The target was a LytTR family DNA-binding domain-containing protein from Spirosomataceae, possibly a single domain of the full protein. Its site was a surface made largely of loops, bordered by helical segments and the C-terminal end of the chain. The binder was a 122-residue nanobody (VHH), numbered sequentially rather than by an antibody scheme. All structures and changes in binding came from computation, not measurement.

Target sequence: MKITNNDPEESSLCRSISVHCVNSTISLSPPDITCMEGEGNYTYIYTYSGKKYLVPKTIKNLHTHLNNDDDFIRVHKSYLINTNHIVDYTDVDRTIKMAGGKEVYISRRKSKEINRKLSNVL

Starting nanobody: QVQLVETGGGLVQAGGSLRLSCAASGNTSGLRNMGWYRQAPGKQRELVAAITNRGSTIYADSVQGRFTISRDNAKNAVYLQMNSLTPEDTAVYFCNAIVFIRSGSRYAYAYWGQGTQVTVSS

A model of the two together, with the target as the first chain:
């Protein structure tokens, strides 16, 4: 299985990535992605529409396929978020609410660094 | 406190255009992302478009190519140009802003306008 970030039919205005899911290949536009969640050897990709996709790649690999887009920030070993889709954020319980309803958590060990990164891009 | 005021809604024939405006006032020093959501009767509120303070844009699939979001940072305003409208675009449109201000334990606040009705007749 492999992921490509070139979909010839969708390359005119917005860059897309192609991902190989368990039983299919899909094309995802980076702005549509709200967050990613690690699941063992797989990653769930959550989208604005509420659909989620399970892909056999690590979050690190997927972020590289997004050309390390600075809008995407790793907030936890298990979570990569699209900062354009943050709808609420507090550090009391280290949660970030994403568009589409997903809640993700900020790493306790790295929370000061992550809060600084979020401050710089938000 | 940030106040968001939407203008520009109304009744329009299918195929027509409308331009929505939203101005933020109050404590806007931490103003970051702004955007538009909509809610049709009996449906959940959904993202229409968002724009970061760096100008990156996100569009829902249903409006891609027809709607254009822009912002004027000097006026703390965001605009939504809506072209080629269809009856399915009928909804209350809400302006949304994310303000990044450390206040106690909270880093980001989501503010919402009161909404403006858009009605597209066939």
């Amino acid at each position: 299985m492999k992921i490509t970030n070139n979909d010839p039919e969708e390359s005119s205005l917005c860059r897309s990535i192609s991902v190989h899911c368990v039983n299919s290949t899909i094309s995802l536009s980076p702005p549509d992605i709200t967050c990613m969640e690690g699941e063992g050897n797989y990653t769930y990709i959550y989208t604005y529409s509420g659909k989620k996709y399970l892909v056999p790649k690590t979050i690190k690999n997927l972020h590289t396929h997004l050309n390390n887009d600075d809008d995407f920030i790793r907030v936890h070993k298990s979570y990569l978020i699209n900062t354009n889709h943050i709808v609420d954020y507090t550090d009391v319980d280290r949660t970030i609410k994403m568009a589409g309803g997903k809640e993700v958590y900020i790493s306790r060990r790295k929370s000061k660094e992550i809060n600084r990164k979020l401050s710089n891009v938000l | 406190q940030v106040q968001l005021v939407e203008t520009g809604g109304g009744l329009v024939q299918a195929g027509g255009s409308l331009r929505l405006s939203c101005a933020a006032s109050g404590n806007t020093s931490g103003l970051r992302n702004m955007g538009w959501y909509r809610q049709a009767p009996g449906k959940q509120r959904e993202l229409v478009a968002a724009i970061t303070n760096r100008g990156s844009t996100i569009y829902a699939d249903s409006v891609q190519g027809r709607f254009t979001i822009s912002r004027d940072n000097a006026k703390n305003a965001v605009y939504l140009q809506m072209n080629s409208l269809t009856p399915e675009d009928t909804a209350v449109y809400f302006c949304n802003a994310i303000v990044f201000i450390r206040s106690g334990s909270r880093y980001a606040y989501a503010y919402w306008g009161q909404g403006t009705q858009v009605t597209v007749s066939s």

In the starting model, the binder's CDR3 ran alongside the target segment from Val87 to Val92, forming backbone hydrogen bonds with Tyr89 and Asp91, and reached the C-terminal helix. CDR2 lay near target Pro31, Asp71, Asn84 and His85. Each design added substitutions to the best sequence so far, called the reference, which at first was the starting nanobody.

When S56R was introduced, the predicted verdict for binding was impairment. Ser56, in the binder's CDR2, had no steady contact with the target, and the arginine variant could not be placed with confidence. A long, charged side chain may have been hard to accommodate there, but no lost contact explained the result.

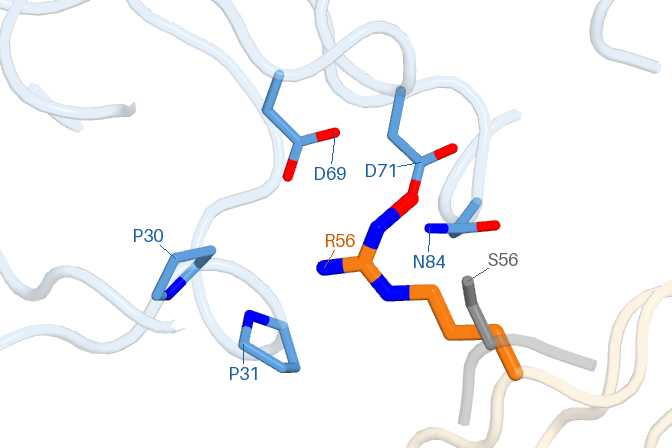
S56R near target Pro31, Asp69, Asp71 and Asn84, with the old side chain in gray, the new one in orange and target residues in blue. Only one of the repeated predictions is pictured each time, with dashes for its possible hydrogen bonds; the text follows the consensus of the predictions, so the two can differ.

The F100E and A110L variant lost predicted strength against the reference and had no reliable pose. In CDR3, Phe100 had rested against target Tyr89, Leu118 and Leu122, whereas Ala110 only grazed target Val87. Putting a carboxylate into that hydrophobic patch was the likelier cause, although the substitutions were not separated.

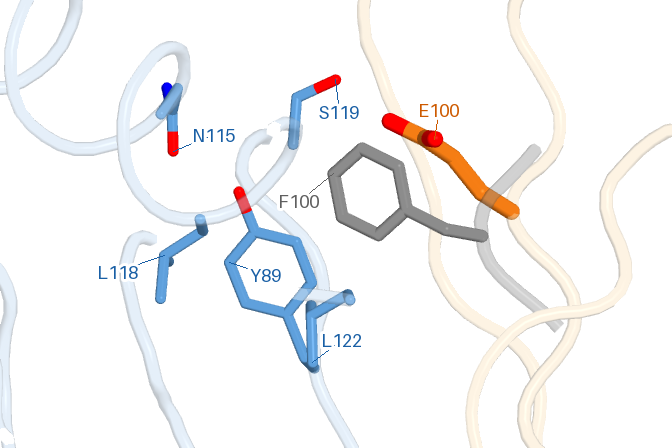
F100E with target Tyr89, Asn115, Leu118, Ser119 and Leu122.

Predicted affinity after R32N and S105M stood below that of the reference. Arg32 in CDR1 had leaned on target Leu122. Ser105 in CDR3 had hydrogen-bonded to the backbone of target Thr90 and Asp91 and touched Val92. Methionine lacks serine's hydroxyl and needs more room, but with no trustworthy pose, neither substitution could be singled out.

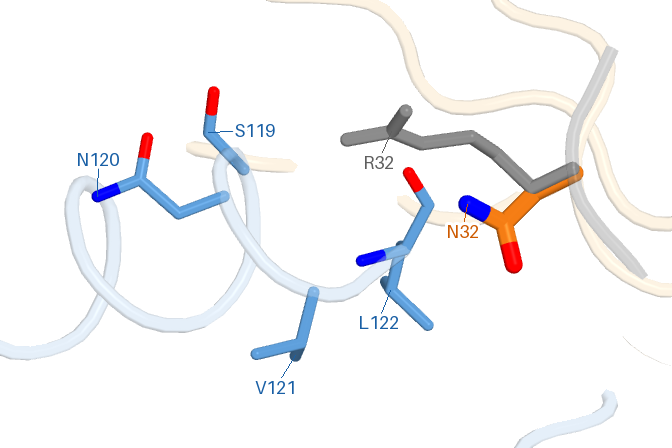
R32N laid onto the reference pose, near target Ser119, Asn120, Val121 and Leu122.

Upon R32E alone, the complex was predicted to form less readily, and its geometry was uncertain. The binder's arginine had lain against the target's last residue, Leu122. Glutamate may have been unwelcome beside a chain end that is itself negatively charged.

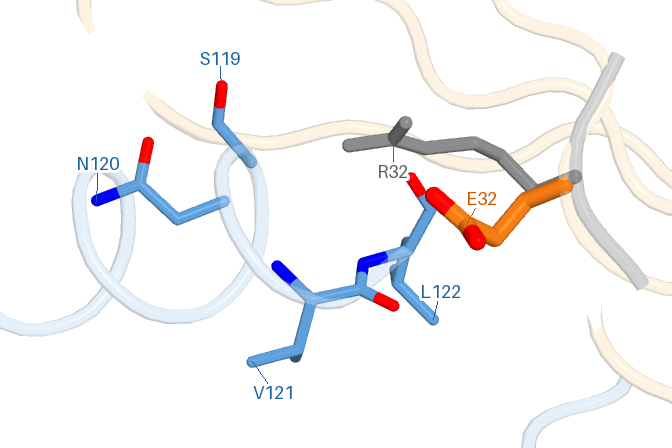
R32E laid onto the reference pose, near target residues Ser119 to Leu122.

With I58E and I98Q introduced, the computed verdict was weaker binding, with no dependable pose. Ile58 in CDR2 had contacted target Pro31 and His85, and Ile98 in CDR3 had covered target Val87. Both substitutions put polar groups where hydrocarbon had met the target, so either could have been responsible.

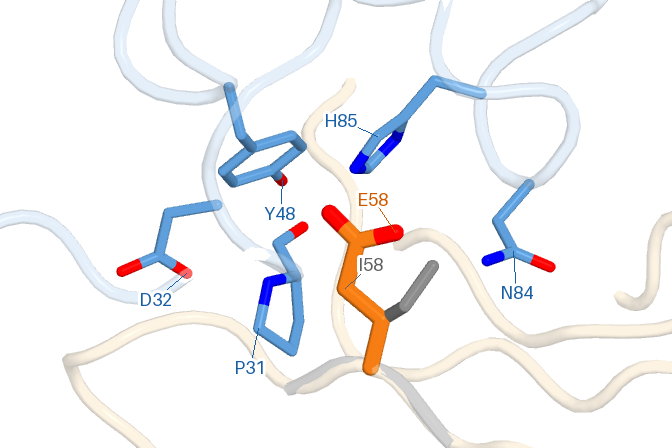
I58E laid onto the reference pose, with target Pro31, Asp32, Tyr48, Asn84 and His85.

The R32N and Y107W variant gained predicted strength over the reference, and its pose shifted. The binder's Tyr107 had contacted target Tyr89, Asp91 and Asn115. Trp107 kept those contacts, the backbone pairing with Tyr89 and a hydrogen bond to Asp91. It gave up the hydrogen bond to Asn115 but extended to Leu118, Ser119 and Leu122, a surface well suited to the broader indole ring.

On the binder's CDR1, Asn32 traded the arginine's contact with target Leu122 for a hydrogen bond to the backbone of target Asn84. Binder Arg106 also gained a hydrogen bond to target Thr90, and binder Ala108 met target Asp88. R32N had already appeared in a less favorable pair, which pointed toward the tryptophan without isolating it. Both substitutions were carried forward in the new reference.

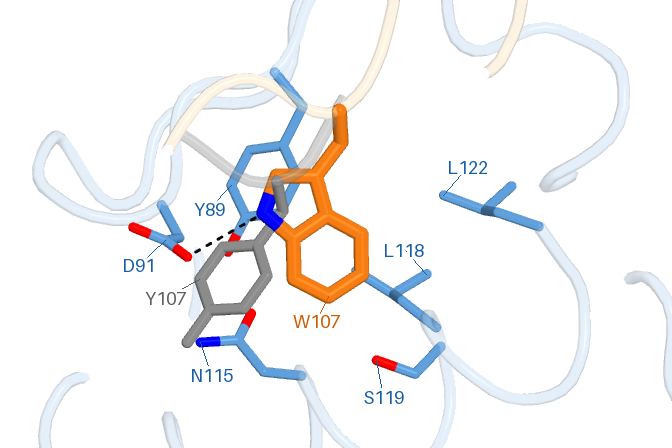
Y107W with target Tyr89, Asp91, Asn115, Leu118, Ser119 and Leu122.

Modelled affinity after I98K stood far below that of the reference, and no convincing pose emerged. This single substitution removed the binder isoleucine that lay on target Val87. Burying a charge against valine is costly, and the result fitted the earlier glutamine design in suggesting that this position needed a nonpolar side chain.

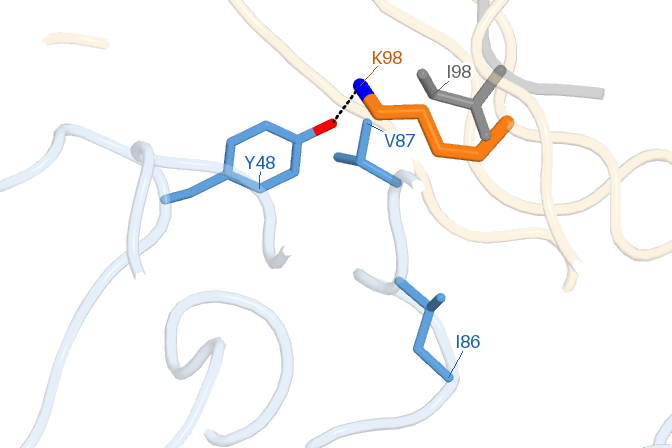
I98K with target Tyr48, Ile86 and Val87.

Upon N33F and S56P, the complex was expected to form much less readily and could not be modelled with confidence. In the reference, Asn33 of CDR1 hydrogen-bonded to target His85 and the backbone of Asn84, and binder Ser56 now touched target Pro31. Phenylalanine cannot make side-chain hydrogen bonds, and proline may have distorted CDR2. Their separate shares were unknown.

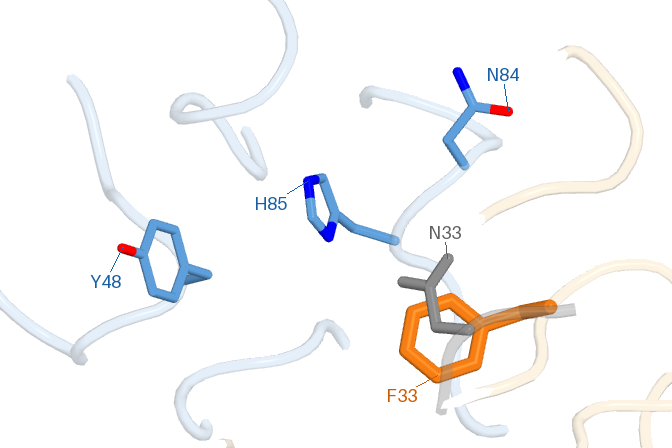
N33F with target Tyr48, Asn84 and His85.

When I98E and W107L were introduced, the predicted verdict was severe impairment, again without a settled pose. Glutamate at binder position 98 brought a charge toward target Val87, as lysine had. Leucine at binder position 107 stayed hydrophobic but lacked both the indole's reach from target Tyr89 to Leu122 and its ability to donate a hydrogen bond to Asp91. Both changes plausibly contributed.

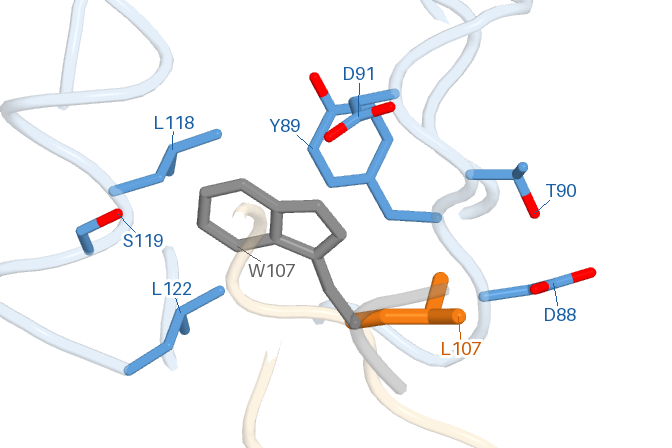
W107L laid onto the reference pose, with target residues Asp88 to Asp91, Leu118, Ser119 and Leu122.

The N33Y and R54Y variant made a weaker modelled interaction than the reference. Binder Tyr33 only brushed target Asn84, His85 and Ala99, losing the asparagine's hydrogen bonds. In CDR2, Tyr54 skimmed target Asn84 in place of the arginine's salt bridge with Asp71. The pose shifted, bringing binder Phe100 against target Leu118 and Val121 while parting binder Ala50 from target Tyr48 and binder Trp107 from target Leu122. The new rings apparently did not make up for the lost polar contacts.

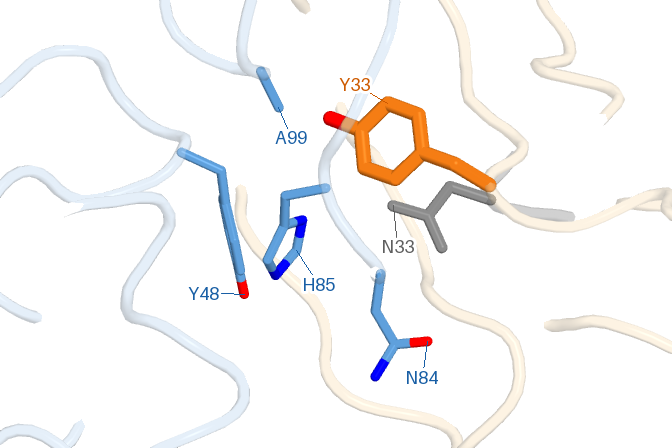
N33Y with target Tyr48, Asn84, His85 and Ala99.

Predicted affinity after G55M and I58Y stood about level with that of the reference, which was retained. Position 55 in CDR2 made no lasting target contact as glycine or methionine. Binder Tyr58 kept the isoleucine's contact with target Tyr48, added contacts with Asp32 and His85, and hydrogen-bonded to His85 and the backbone of Pro31. The extra contacts brought no net gain, so either they were worth little or the methionine offset them.

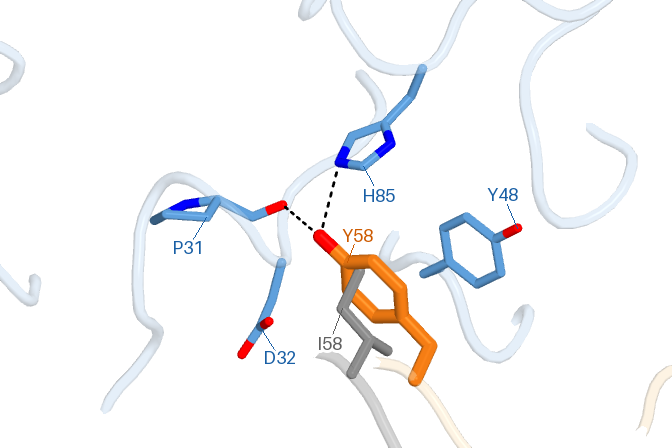
I58Y with target Pro31, Asp32, Tyr48 and His85.

Upon A50W and T52H, both in CDR2, the modelled complex formed less readily. Binder Ala50 had sat against target Tyr48, whereas the tryptophan met target Ala99 instead. Binder His52 pressed on target Asn84, where the threonine had only grazed His85. The hydrogen bond from binder Asn33 to target His85 disappeared, as did the contact of binder Ser56 with target Pro31. The added bulk probably disturbed a close fit.

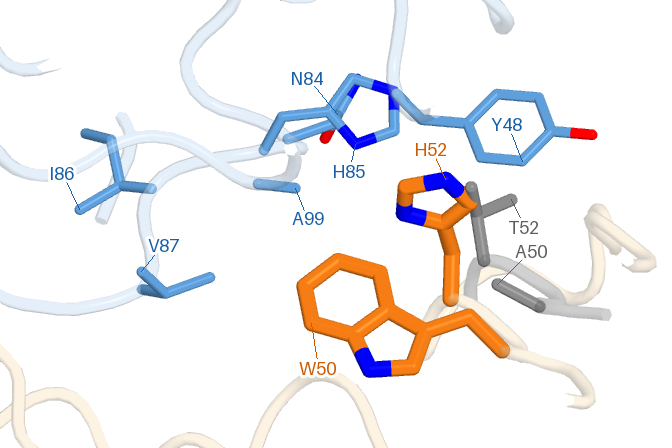
A50W and T52H with target Tyr48, residues Asn84 to Val87, and Ala99.

With Y109F introduced, the computed verdict for binding was improvement. This CDR3 residue made only glancing contact with target Val87 before and after losing its hydroxyl, and binder Arg106 lost its hydrogen bond to target Thr90. The contacts therefore did not explain the gain. The design became the reference.

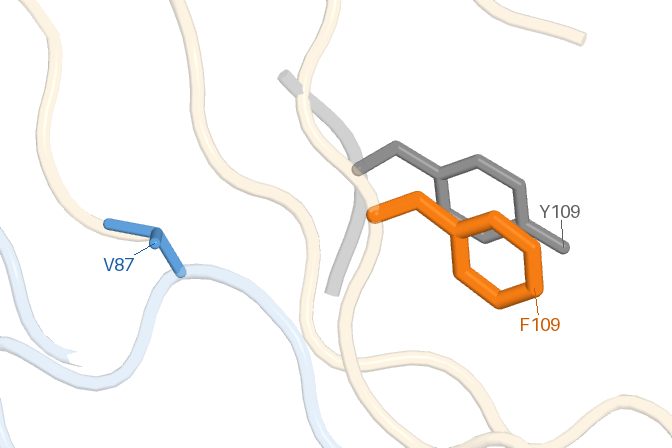
Y109F with target Val87.

The G30Y and I58V variant lost predicted strength against the reference. Position 30 in CDR1 had no consistent target contact with either residue. The shorter Val58 of the binder still met target Tyr48 but no longer reached Pro31, and binder Asn32 lost its hydrogen bond to the backbone of target Asn84. Reduced packing or the loss of a flexible glycine could each have mattered.

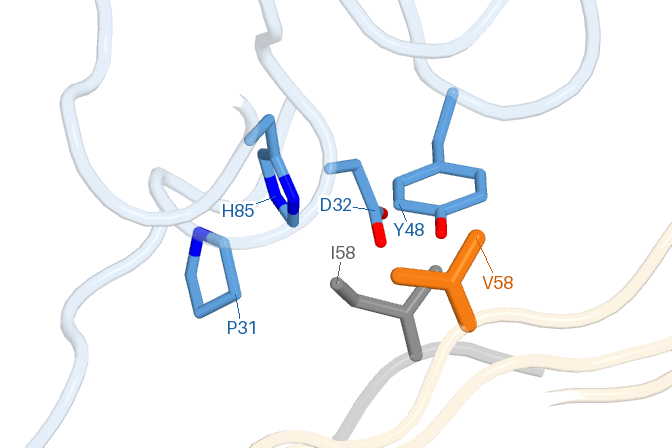
I58V with target Pro31, Asp32, Tyr48 and His85.

Computed affinity after R106Y and W107R stood far below that of the reference, with no credible pose. Tyrosine could not keep the salt bridge from binder Arg106 to target Asp88. Arginine at binder position 107 might in principle have paired with target Asp91, but it was a poor substitute for an aromatic face against Tyr89 and Leu118. Two adjacent CDR3 contacts changed together, so the loss could not be apportioned.

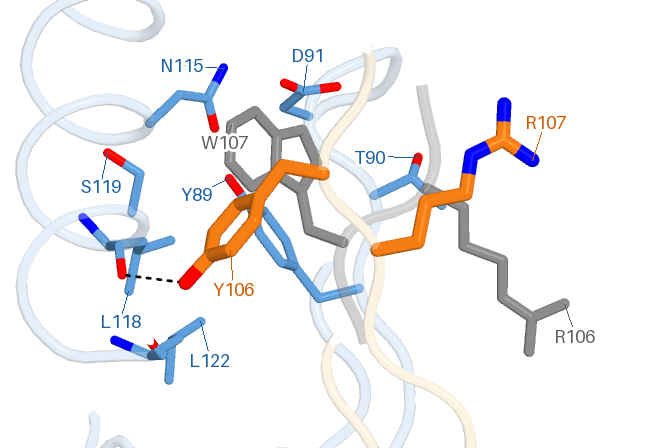
W107R and R106Y with target Tyr89, Thr90, Asp91, Asn115, Leu118, Ser119 and Leu122.

Upon A50I and I58H, the complex was predicted to form less readily. Binder Ile50 lost the alanine's contact with target Tyr48, while binder His58 kept Tyr48 but lost Pro31. Binder Asn32, Asn33 and Ser56 also lost their respective contacts with target Asn84, His85 and Pro31. As with the tryptophan design, enlarging position 50 coincided with a loosening of neighboring contacts, suggesting little spare room there.

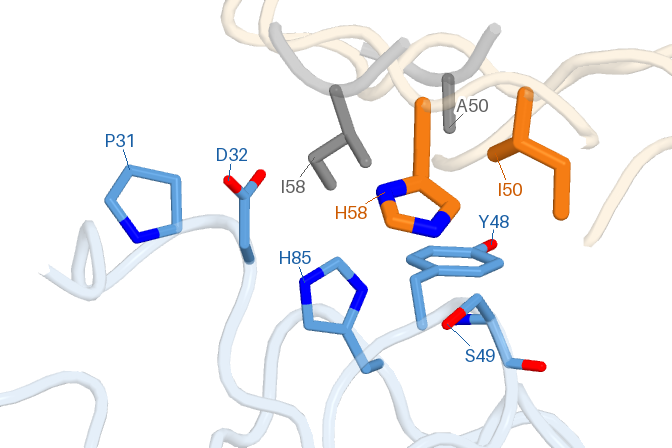
I58H and A50I with target Pro31, Asp32, Tyr48, Ser49 and His85.

When F100W and A110Q were introduced, the predicted verdict was stronger binding. Binder Phe100 had contacted target Ile86, Leu118 and Leu122. Trp100 kept Leu122, reached Thr83, Asn84 and Val121, and hydrogen-bonded to the backbone of Ile86, something a phenyl ring cannot do. Binder Gln110, like the alanine, hardly met target Val87, so the tryptophan was the likelier contributor, though it was not tested alone.

Binder Asn33 and Arg54 gained hydrogen bonds to target Tyr48 and Asn84, respectively. Binder Asn32 lost its bond to the target Asn84 backbone, and binder Ser105 left target Val92. Both substitutions entered the reference.

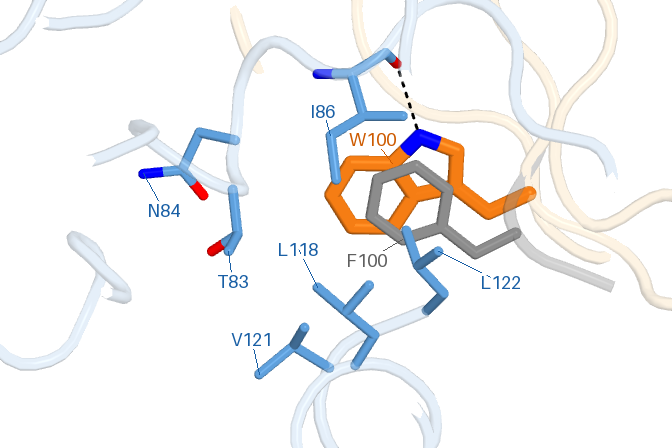
F100W with target Thr83, Asn84, Ile86, Leu118, Val121 and Leu122.

The W107S variant made a far weaker predicted interaction than the reference. Binder Ser107 had only a hydrogen bond to the backbone of target Tyr89, and the indole's packing and its bond to Asp91 were gone. The pose shifted, and binder Trp100 moved off target Asn84 onto Ile86, while binder Asn33 and Arg54 lost their newly gained hydrogen bonds. This single substitution suggested that the large ring helped hold the wider interface in place.

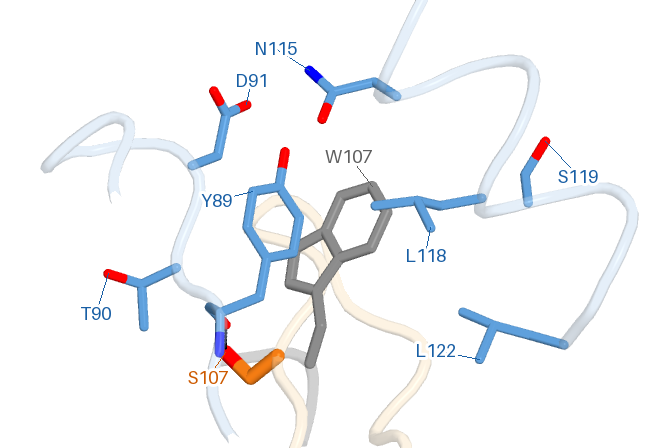
W107S with target Tyr89, Thr90, Asp91, Asn115, Leu118, Ser119 and Leu122.

The best design overall carried R32N, F100W, Y107W, Y109F and A110Q. It was predicted to bind far better than the starting nanobody, with a confidently modelled interface.

Final nanobody: QVQLVETGGGLVQAGGSLRLSCAASGNTSGLNNMGWYRQAPGKQRELVAAITNRGSTIYADSVQGRFTISRDNAKNAVYLQMNSLTPEDTAVYFCNAIVWIRSGSRWAFQYWGQGTQVTVSS

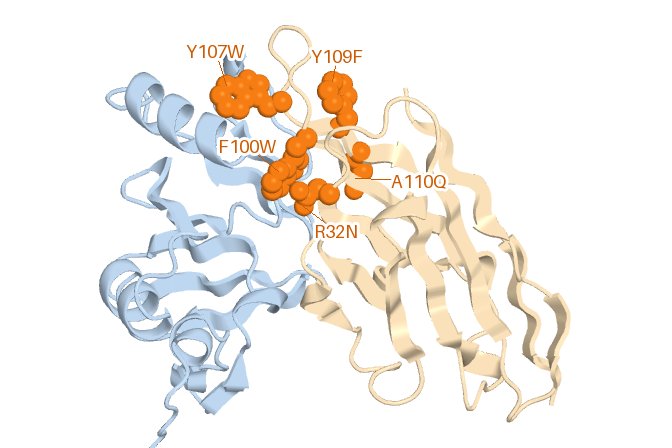
The whole final complex, with the target in pale blue, the binder in pale orange and side chains that differ from the start as orange spheres.

The predictions favored an interface carried by CDR3, its backbone paired with target Tyr89 and Asp91. Tryptophan at binder position 107 spanned target Tyr89 and the C-terminal helix, and another at position 100 combined packing near target Val121 and Leu122 with a hydrogen bond to the Ile86 backbone. Nonpolar Ile98 suited target Val87, and phenylalanine was preferred to tyrosine at binder position 109 for reasons that stayed unclear.

Around that core, with evidence mostly from paired substitutions, the models favored binder Asn33 for hydrogen bonding to target Tyr48, Asn84 and His85, and binder Arg54 and Arg106 opposite target Asp71 and Asp88. They preferred small residues at binder positions 50 and 56, and isoleucine or possibly tyrosine at 58. They disfavored polar or charged residues at binder position 98, glutamate at 32 or 100, aromatic rings at 33, and any nonaromatic replacement tried at 107.